# Antibody Fv substitutions against a KhpB N-terminal domain

The target was the RNA-binding protein KhpB N-terminal domain-containing protein from unclassified Candidatus Omnitrophota.

Target sequence: MEDSKNNCPQSGKLTSVETEGKTPQEAIKKALSTLGVARREVEVKILSEEEKGLFGMEGARPAKVRVTLRKNKKA

Starting Fv, each chain numbered sequentially: VH: EVQLQESGPSLVKPSQTLSLTCSVTGDSKTGEAVNWIRKFPGNKLEYMGYIAQRGHTYYNPSLKSRISITRDTSKNQYYLQLNSVTTEDTATYYCAREDFILDKTYWGQGTTLTVSS VL: DVLMTQTPLSLPVSLGDQASISCRSSQSLIDDIGENQLEWYLQKPGQSPKLLIYKASNRASGVPDRFSGSGSGTDFTLKISRVEAEDLGVYYCFQTKTKLSTFGAGTKLELK

Computed backbone of the complex, before any changes:
């Protein structure tokens, strides 16, 4: 059985996504779910880290990440 | 809760093809890859490969010429095929699935395969 | 390929002893967001591997606090503060940073 079809994660599908979360880890988990891939298949760039407002309340900013599928190379 | 169960033959002859099934039940299909791992006599573990949610695969280079991982999403079943087996392929075979939302890994109970004449 | 070296390979103990298991990787397991992609498993006879520690130092759900993981980069340690009979079995470190995830050779924790 030729398995090249199963080893082509970029074929016709989304290869990068930007997501937000309360933490970078939460944002990454959302991105992996959206892309349907494993953590080890992606590169992650933290675009901004989470910030809490004064006294931990209103004004907090979410963490934001860009998650991109690696090309067919080892990590 | 997610459960995995391996099934297949317990005995295969050298040069034949091993075929195993991992049946996944439970209420989540958002997990990451379904992985195959085997444990040799003497307790060495070997990572064999995975199939991701979107259908692509990665194989351990030491097995790449002989291994195939496929699935049937309508049955929530995942399949391991290993060609041209030898007695060195005698092992307990596990499927495992990470749940990256819950930070958990679910393992099947394992199925022992003997390769013998 | 990431080589994982565990020491010792066999660790005889008495119940109540502290146990310490070392794992060294051939390359850093720190990922692109600064987290160590290193797990510890226990496998008891006749059972599947059970996750104990993830990301080097986090206990998995239901794991007693006598288990602790530490280390970063290439050097990692699992400690058991007071060994109980249920802790006997084979311990594995496992790296998940690369597409080819790799196991250490295992450490058998056994009674003297």
């Amino acid at each position: 059985m030729e398995d090249s079809k199963n080893n082509c994660p970029q074929s016709g599908k989304l290869t990068s996504v930007e997501t937000e979360g309360k933490t970078p880890q939460e944002a990454i988990k959302k991105a992996l779910s959206t892309l349907g891939v494993a953590r080890r298949e992606v590169e992650v760039k933290i675009l901004s880290e989470e910030e809490k407002g004064l006294f931990g309340m209103e004004g907090a900013r979410p963490a934001k990440v860009r998650v991109t599928l690696r090309k067919n190379k080892k990590a | 809760e997610v459960q995995l169960q391996e099934s297949g033959p317990s005995l295969v002859k050298p040069s034949q093809t091993l075929s195993l099934t991992c049946s996944v039940t439970g209420d989540s299909k958002t997990g990451e890859a379904v992985n195959w791992i085997r444990k040799f006599p003497g307790n060495k573990l070997e990572y064999m490969g995975y199939i991701a949610q979107r259908g692509h695969t990665y194989y351990n280079p030491s097995l790449k010429s002989r291994i195939s991982i496929t699935r049937d999403t309508s049955k929530n079943q995942y399949y391991l095929q290993l060609n041209s087996v030898t007695t060195e392929d005698t092992a307990t075979y596990y499927c495992a699935r990470e749940d990256f939302i819950l930070d958990k890994t679910y393992w099947g109970q394992g199925t022992t395969l003997t390769v013998s004449s | 390929d990431v080589l994982m070296t565990q020491t010792p390979l066999s660790l005889p103990v008495s119940l109540g002893d502290q146990a310490s298991i070392s794992c060294r990787s051939s390359q850093s397991l720190i990922d692109d967001i600064g987290e160590n992609q290193l797990e510890w498993y226990l496998q008891k006879p006749g059972q599947s591997p059970k996750l104990l520690i993830y990301k080097a130092s986090n206990r998995a759900s239901g794991v007693p606090d006598r288990f602790s993981g530490s280390g970063s980069g290439t050097d990692f340690t699992l400690k058991i503060s007071r060994v109980e009979a249920e802790d006997l079995g084979v311990y594995y470190c496992f790296q998940t940073k690369t597409k080819l995830s790799t196991f250490g050779a295992g450490t058998k924790l056994e009674l003297k």

All structures and binding effects described here were predicted by computation, not measured.

## The helical face around target Arg39

The first mutant combined VH F100Y with VL Q37W. VH Phe100 had rested against target Leu32, while VL Gln37 had no lasting contact. The pair was predicted to be advantageous and became the working design. Tyr100 kept Leu32 and added a backbone hydrogen bond with target Lys29, and both new rings lay against target Arg39. Aromatic faces suit arginine's flat guanidinium group, so either may have helped.

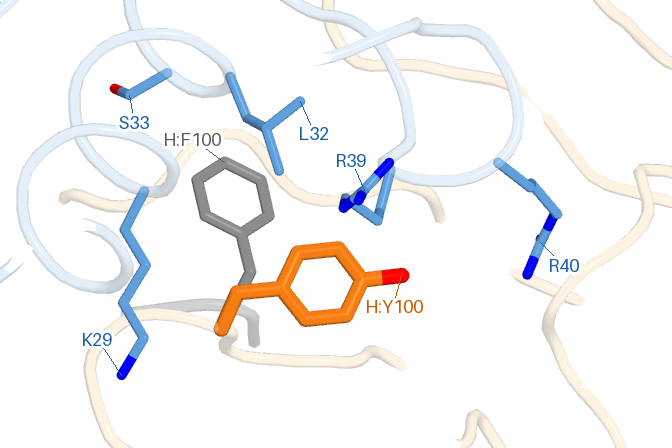
VH F100Y near target Lys29, Leu32 and Arg39, with the old side chain gray, the new one orange and the target blue. Dashes in these pictures mark polar contacts in a single prediction; a bond that most other predictions lack is treated as absent in the text.

## CDR-H2, the target's Gly36 loop and neighboring contacts

VH R54Y and H56L came next. Arg54 had hydrogen-bonded to the backbone of target Leu14, Leu35 and Gly36, and His56 to target Glu41. This was a far poorer predicted binder, with no reliable placement on the target. Leucine cannot replace histidine's hydrogen bond, and tyrosine probably cannot reproduce arginine's network.

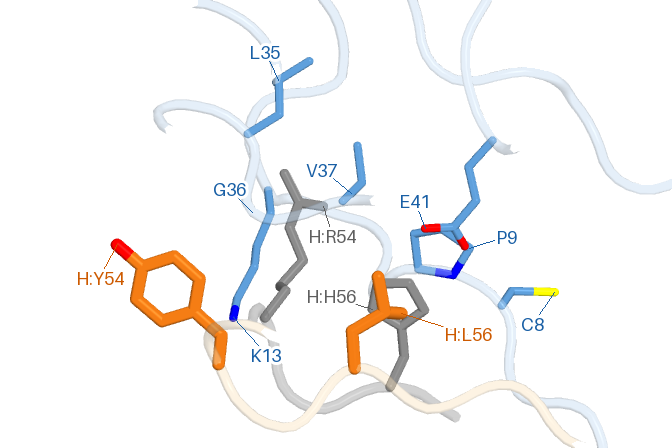
VH R54Y and H56L, overlaid on the earlier pose, near target Leu35, Gly36 and Glu41.

Another mutant carried VH A52S, VH Y59W and VL D31N. Ala52 had grazed target Gly36 and Glu41, Tyr59 had contacted target Lys5 and Asn6, and Asp31 had formed a salt bridge with target Arg39. The result was a predicted loss. Ser52 added nothing, Trp59 lost its hold and Asn31 only brushed Arg39, so the cost may have been shared.

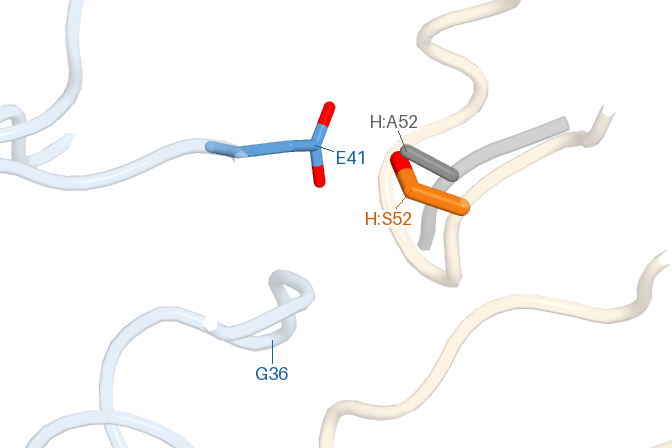
VH A52S near target Gly36 and Glu41, with the old binder overlaid on the new pose.

VH A52P and VL D31Q revisited the lightly engaged alanine and the aspartate paired with target Arg39. Together they were predicted to be neutral and were not kept. Pro52 settled against target Val37, perhaps offsetting the salt bridge that Gln31 gave up.

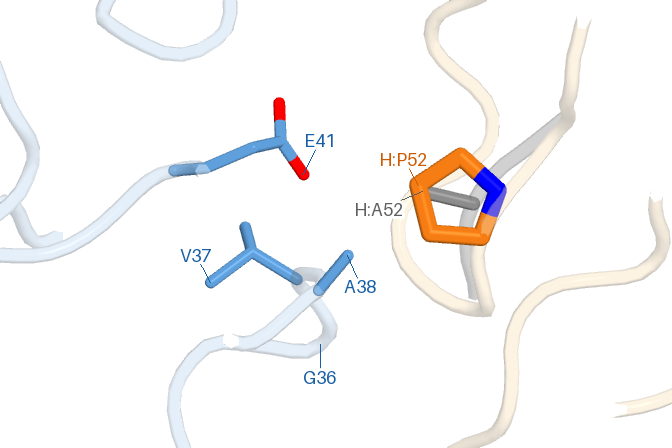
VH A52P beside target Gly36, Val37 and Glu41.

VH R54G and VL W37D removed the arginine reaching the target backbone and the ring covering target Arg39. The combination was predicted to be harmful. Gly54 retained only the main-chain bond to target Gly36, and Asp37 found no steady partner. A nearby opposite charge apparently did not make up for the lost contacts.

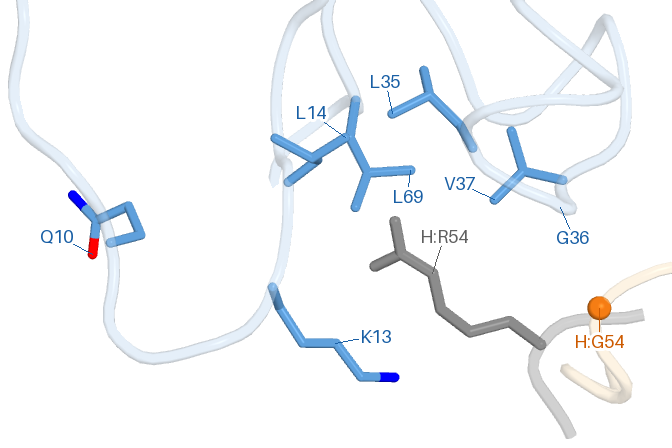
VH R54G near target Leu14, Leu35 and Gly36.

VH R54S, T57H and I101R altered the same arginine, a threonine bonded through its backbone to target Asn7, and an isoleucine against target Lys29. A large predicted loss followed, and the binding mode became uncertain. Serine is probably too short for Arg54's role, and Arg101 may have been repelled by Lys29.

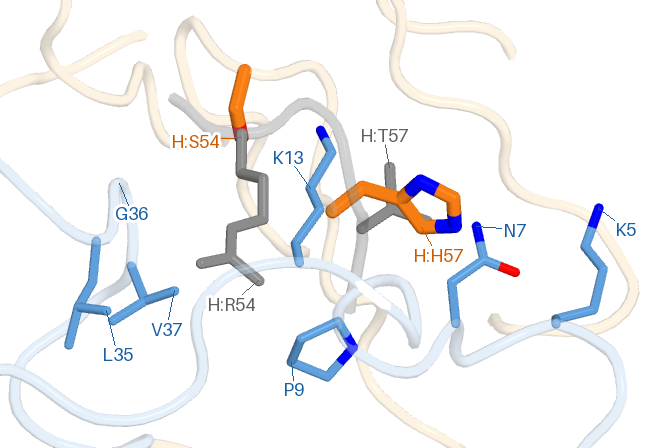
VH R54S and T57H, overlaid on the earlier pose, near target Asn7, Leu35 and Gly36.

VH R54V was tested with VL K99M and S101D. Besides Arg54's backbone bonds, this affected hydrogen bonds from Lys99 to target Asn72 and from Ser101 to target Arg40. The mutant was a poorer predicted binder. Met99 leaned on Arg40 and Asp101 formed a salt bridge with it, but Val54 held only target Gly36. The lost hydrogen bonds may have outweighed the new charge pair.

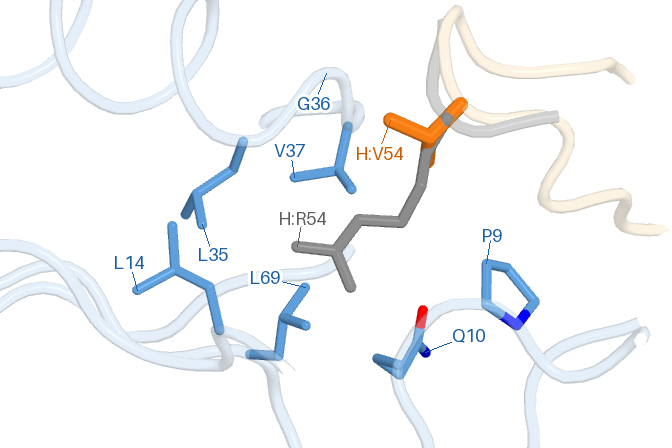
VH R54V near target Leu14, Leu35 and Gly36.

VH R54H with VL K99S again replaced the residues bonded to the target backbone and to target Asn72. This was predicted to be deleterious. His54 merely lay against target Gly36, and Ser99 scarcely reached target Arg40. Both side chains were probably too short to recover the original bonds.

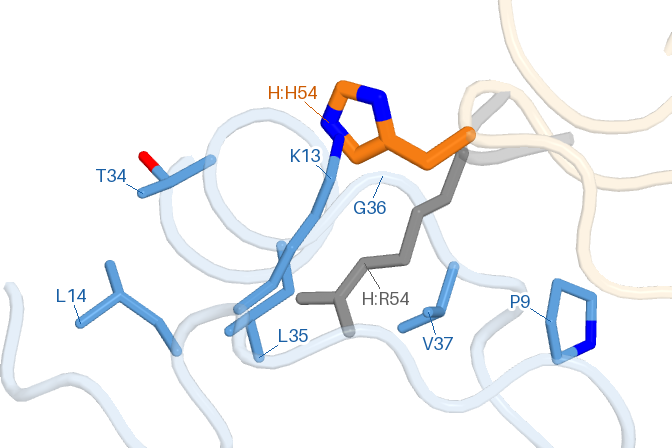
VH R54H near target Leu14, Leu35 and Gly36.

## The target's N-terminal segment and basic patch

VH Y58K and Y59L replaced tyrosines that had contacted target Asn6 and, for Tyr59, Lys5. The pair was predicted to be severely damaging and yielded no dependable complex. The rings may have supported the target's N-terminal segment or the shape of CDR-H2 itself.

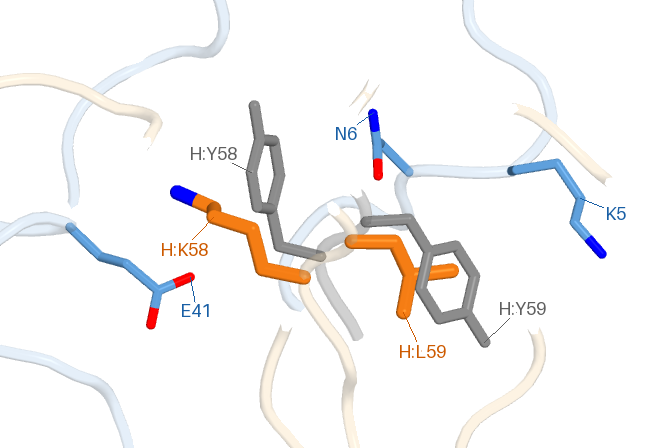
VH Y58K and Y59L, overlaid on the earlier pose, near target Lys5 and Asn6.

VL D32T was paired with VL K97N. Asp32 had formed salt bridges with target Arg39 and Arg70 and bonded to the backbone of target Val44, while Lys97 had only skimmed target Arg40. The outcome was a predicted loss. Thr32 kept the Val44 bond and Asn97 gained a backbone hydrogen bond with Arg70, but the salt bridges vanished, suggesting that the negative charge mattered.

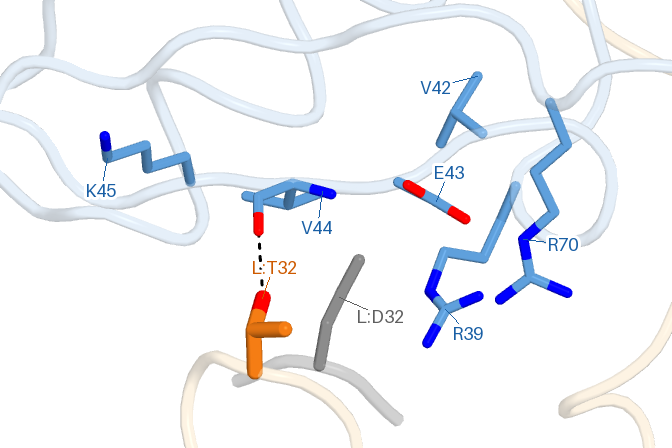
VL D32T among target Arg39, Val44 and Arg70.

VH Q53K and VL S101Q changed a glutamine against target Gly36 and the serine bonded to target Arg40. This mutant was a much poorer predicted binder and could not be placed with confidence. Extra positive charge beside VH Arg54 or crowding at Arg40 could have been responsible.

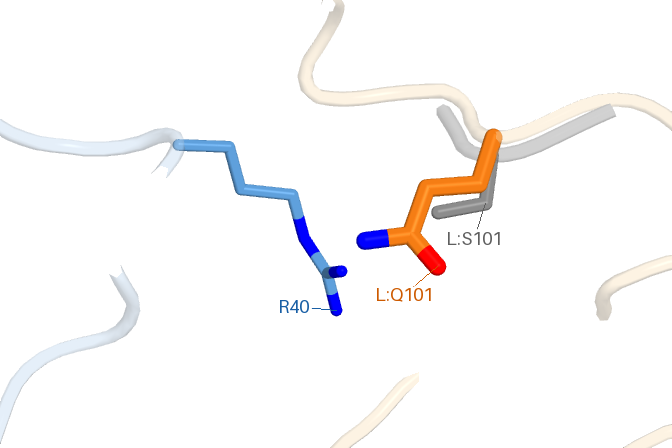
VL S101Q, overlaid on the earlier pose, near target Arg40.

## Target Glu41 and the surrounding loops

VH Y50F and VL E35L replaced residues hydrogen-bonded to target Glu41 and Gln25, respectively. They were predicted to be harmful. Phe50 still touched Glu41 but lacked the bonding hydroxyl and no longer lay against target Arg40, while Leu35 had no stable contact. These sites seemed to prefer polar partners, though neither was tested alone.

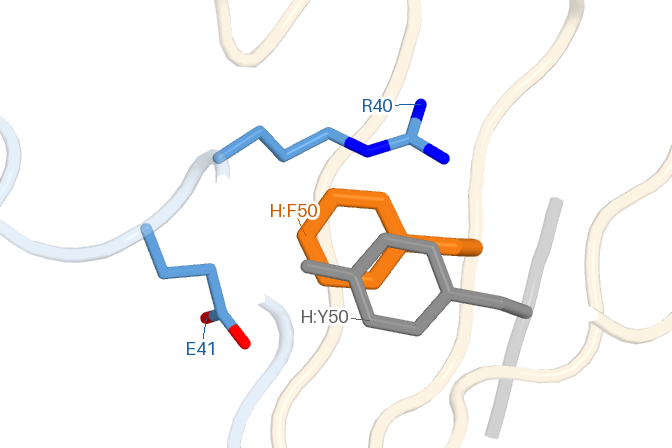
VH Y50F beside target Arg40 and Glu41.

VH E32Q and A52N altered a glutamate without steady contact and the alanine near target Gly36 and Glu41. The mutant was a better predicted binder and became the working design. Gln32 stayed clear of the target, but Asn52 lay against target Val37 and hydrogen-bonded to Glu41, as VH His56 lost its own bond there. VH Arg54 also moved away from the like charge of target Lys13 and bonded to the backbone of target Gly12. A better-seated CDR-H2 was a plausible explanation.

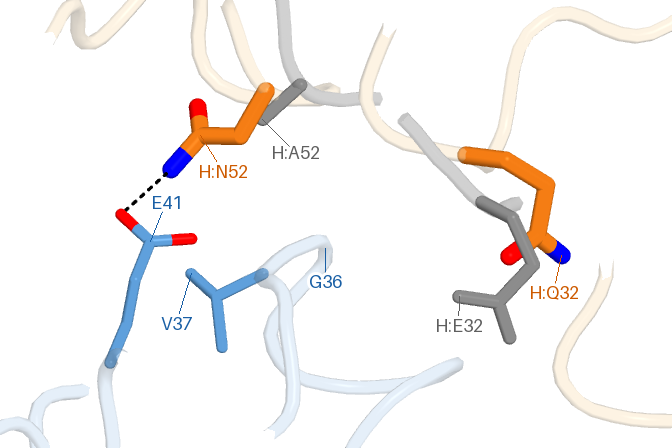
VH A52N and E32Q with target Gly36, Val37 and Glu41.

VH R54K and D103T affected Arg54's bonds to the backbone of target Gly12, Leu14 and Leu35, and Asp103's salt bridge with target Lys29. They were predicted to be strongly deleterious, leaving the complex poorly defined. Lysine keeps the charge but lacks arginine's spread of hydrogen-bond donors, and threonine cannot form a salt bridge, so either could have contributed.

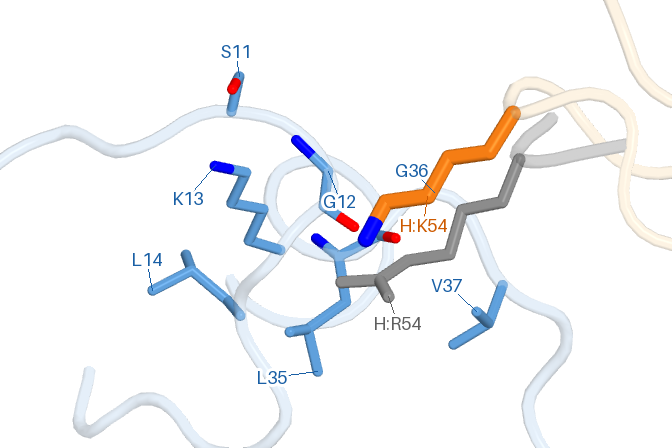
VH R54K, overlaid on the earlier pose, near target Gly12, Leu14 and Leu35.

VH V34W, VL A60D and VL K99R were introduced together. Only Lys99 had made steady contacts, with target Glu41 and Asn72. This predicted gain was carried forward as the working design. Trp34 and Asp60 remained off the target and Arg99 touched it only lightly, although VH Gln32 now met target Val37 and VH Ile101 met target Ser33. The new residues' own contacts did not explain the gain.

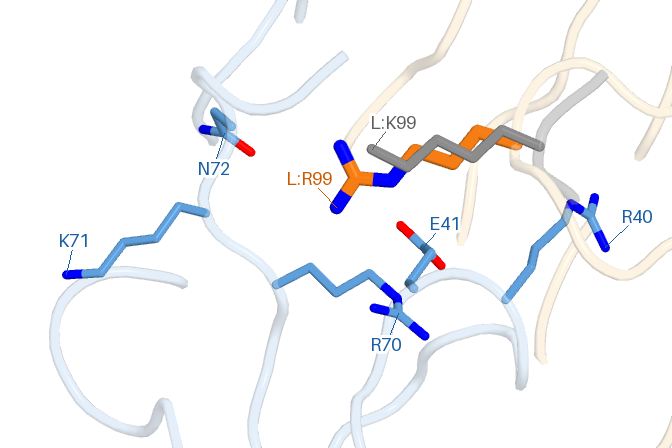
VL K99R near target Arg40, Glu41 and Asn72.

VH Y50A, VH R54Y and VL T98W replaced the tyrosine against target Arg40 and Glu41, the backbone-binding arginine, and a threonine at the edge of Arg40. The predicted loss was large, and no trustworthy arrangement emerged. Removing both VH anchors was a likely cause, possibly compounded by tryptophan's bulk.

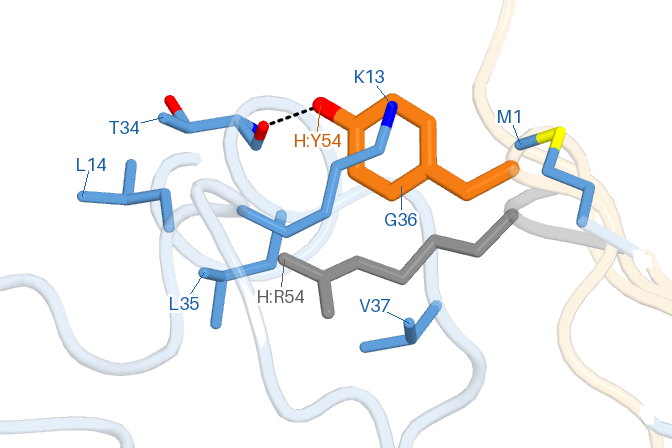
VH R54Y near target Leu14, Leu35 and Gly36.

VH N52V and VL W37E changed the asparagine contacting target Val37 and Glu41 and the ring on target Arg39. They were predicted to be tolerated, without displacing the working design. Val52 kept the Val37 contact, while VL Glu37 hardly engaged Arg39. VH His56 regained its bond to Glu41, which may have compensated for Asn52's.

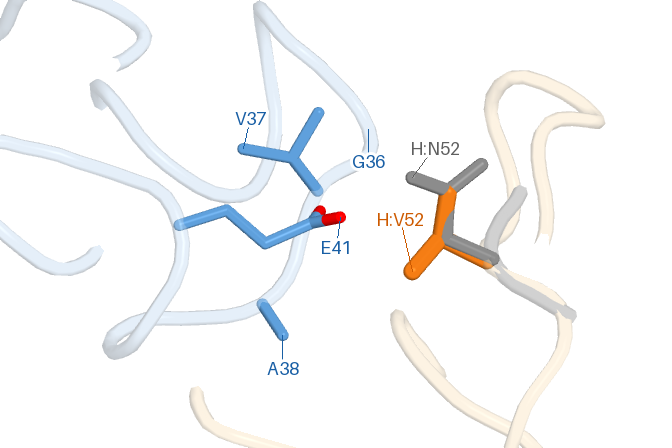
VH N52V beside target Val37 and Glu41.

In VH R54W, H56M and T57W, only the arginine had been steadily engaged, bonding to the backbone of target Ser11, Leu14, Leu35 and Gly36. The set was predicted to be very harmful. Trp54 bonded to Leu35 and Gly36 but not Ser11 or Leu14, and Met56 and Trp57 made no lasting contact. VH Asn52 and Gln53 also lost interactions, suggesting that the added bulk unsettled the loop.

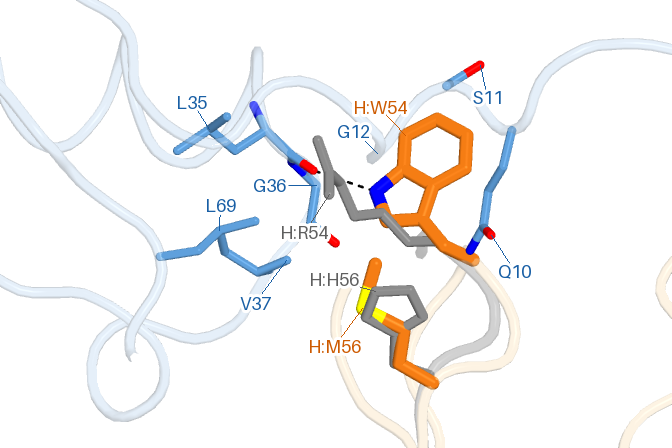
VH R54W and H56M near target Ser11, Leu35 and Gly36.

## The overall interface

The best design carried VH E32Q, V34W, A52N and F100Y with VL Q37W, A60D and K99R. It was a far better predicted binder than the starting Fv, with a moderately confident interface.

Final sequence: VH: EVQLQESGPSLVKPSQTLSLTCSVTGDSKTGQAWNWIRKFPGNKLEYMGYINQRGHTYYNPSLKSRISITRDTSKNQYYLQLNSVTTEDTATYYCAREDYILDKTYWGQGTTLTVSS VL: DVLMTQTPLSLPVSLGDQASISCRSSQSLIDDIGENWLEWYLQKPGQSPKLLIYKASNRDSGVPDRFSGSGSGTDFTLKISRVEAEDLGVYYCFQTKTRLSTFGAGTKLELK

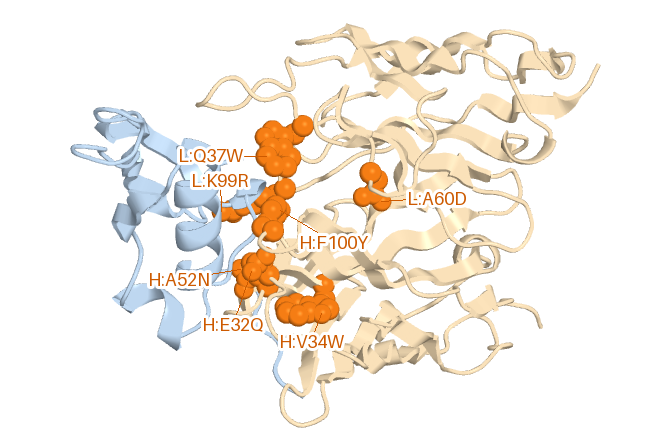
The final complex, with the target pale blue, the binder pale orange and side chains differing from the start as orange spheres.

The predictions favored arginine at VH 54, donating hydrogen bonds to the target backbone around Leu14 and Leu35. Every mutant replacing it fared worse, though each carried other substitutions. Nearby, they favored a compact residue against target Val37 at VH 52, and hydrogen-bond donors for target Glu41, such as VH Tyr50 and Asn52.

The target's basic residues were best met by acids: VH Asp103 at Lys29, VH Glu98 at Arg40, and VL Asp32 and Asp31 at Arg39. VH Tyr100 and VL Trp37 added aromatic cover over Arg39, although Asp31 and Trp37 could each be replaced in a neutral mutant. VL Glu35 supplied a polar partner for target Gln25. Untested but persistent contacts included VL Ile33 on the hydrophobic patch of target Ile28, Val44 and Ile46, and the hydrogen bonds from VH Asn35 and Tyr47 to Arg40.

The predictions argued against replacing VH Arg54, Tyr58 or Tyr59, stripping polar groups from VH Tyr50 and VL Glu35 together, and adding positive charge at VH 53 or 101. All of these cautions came from combined substitutions.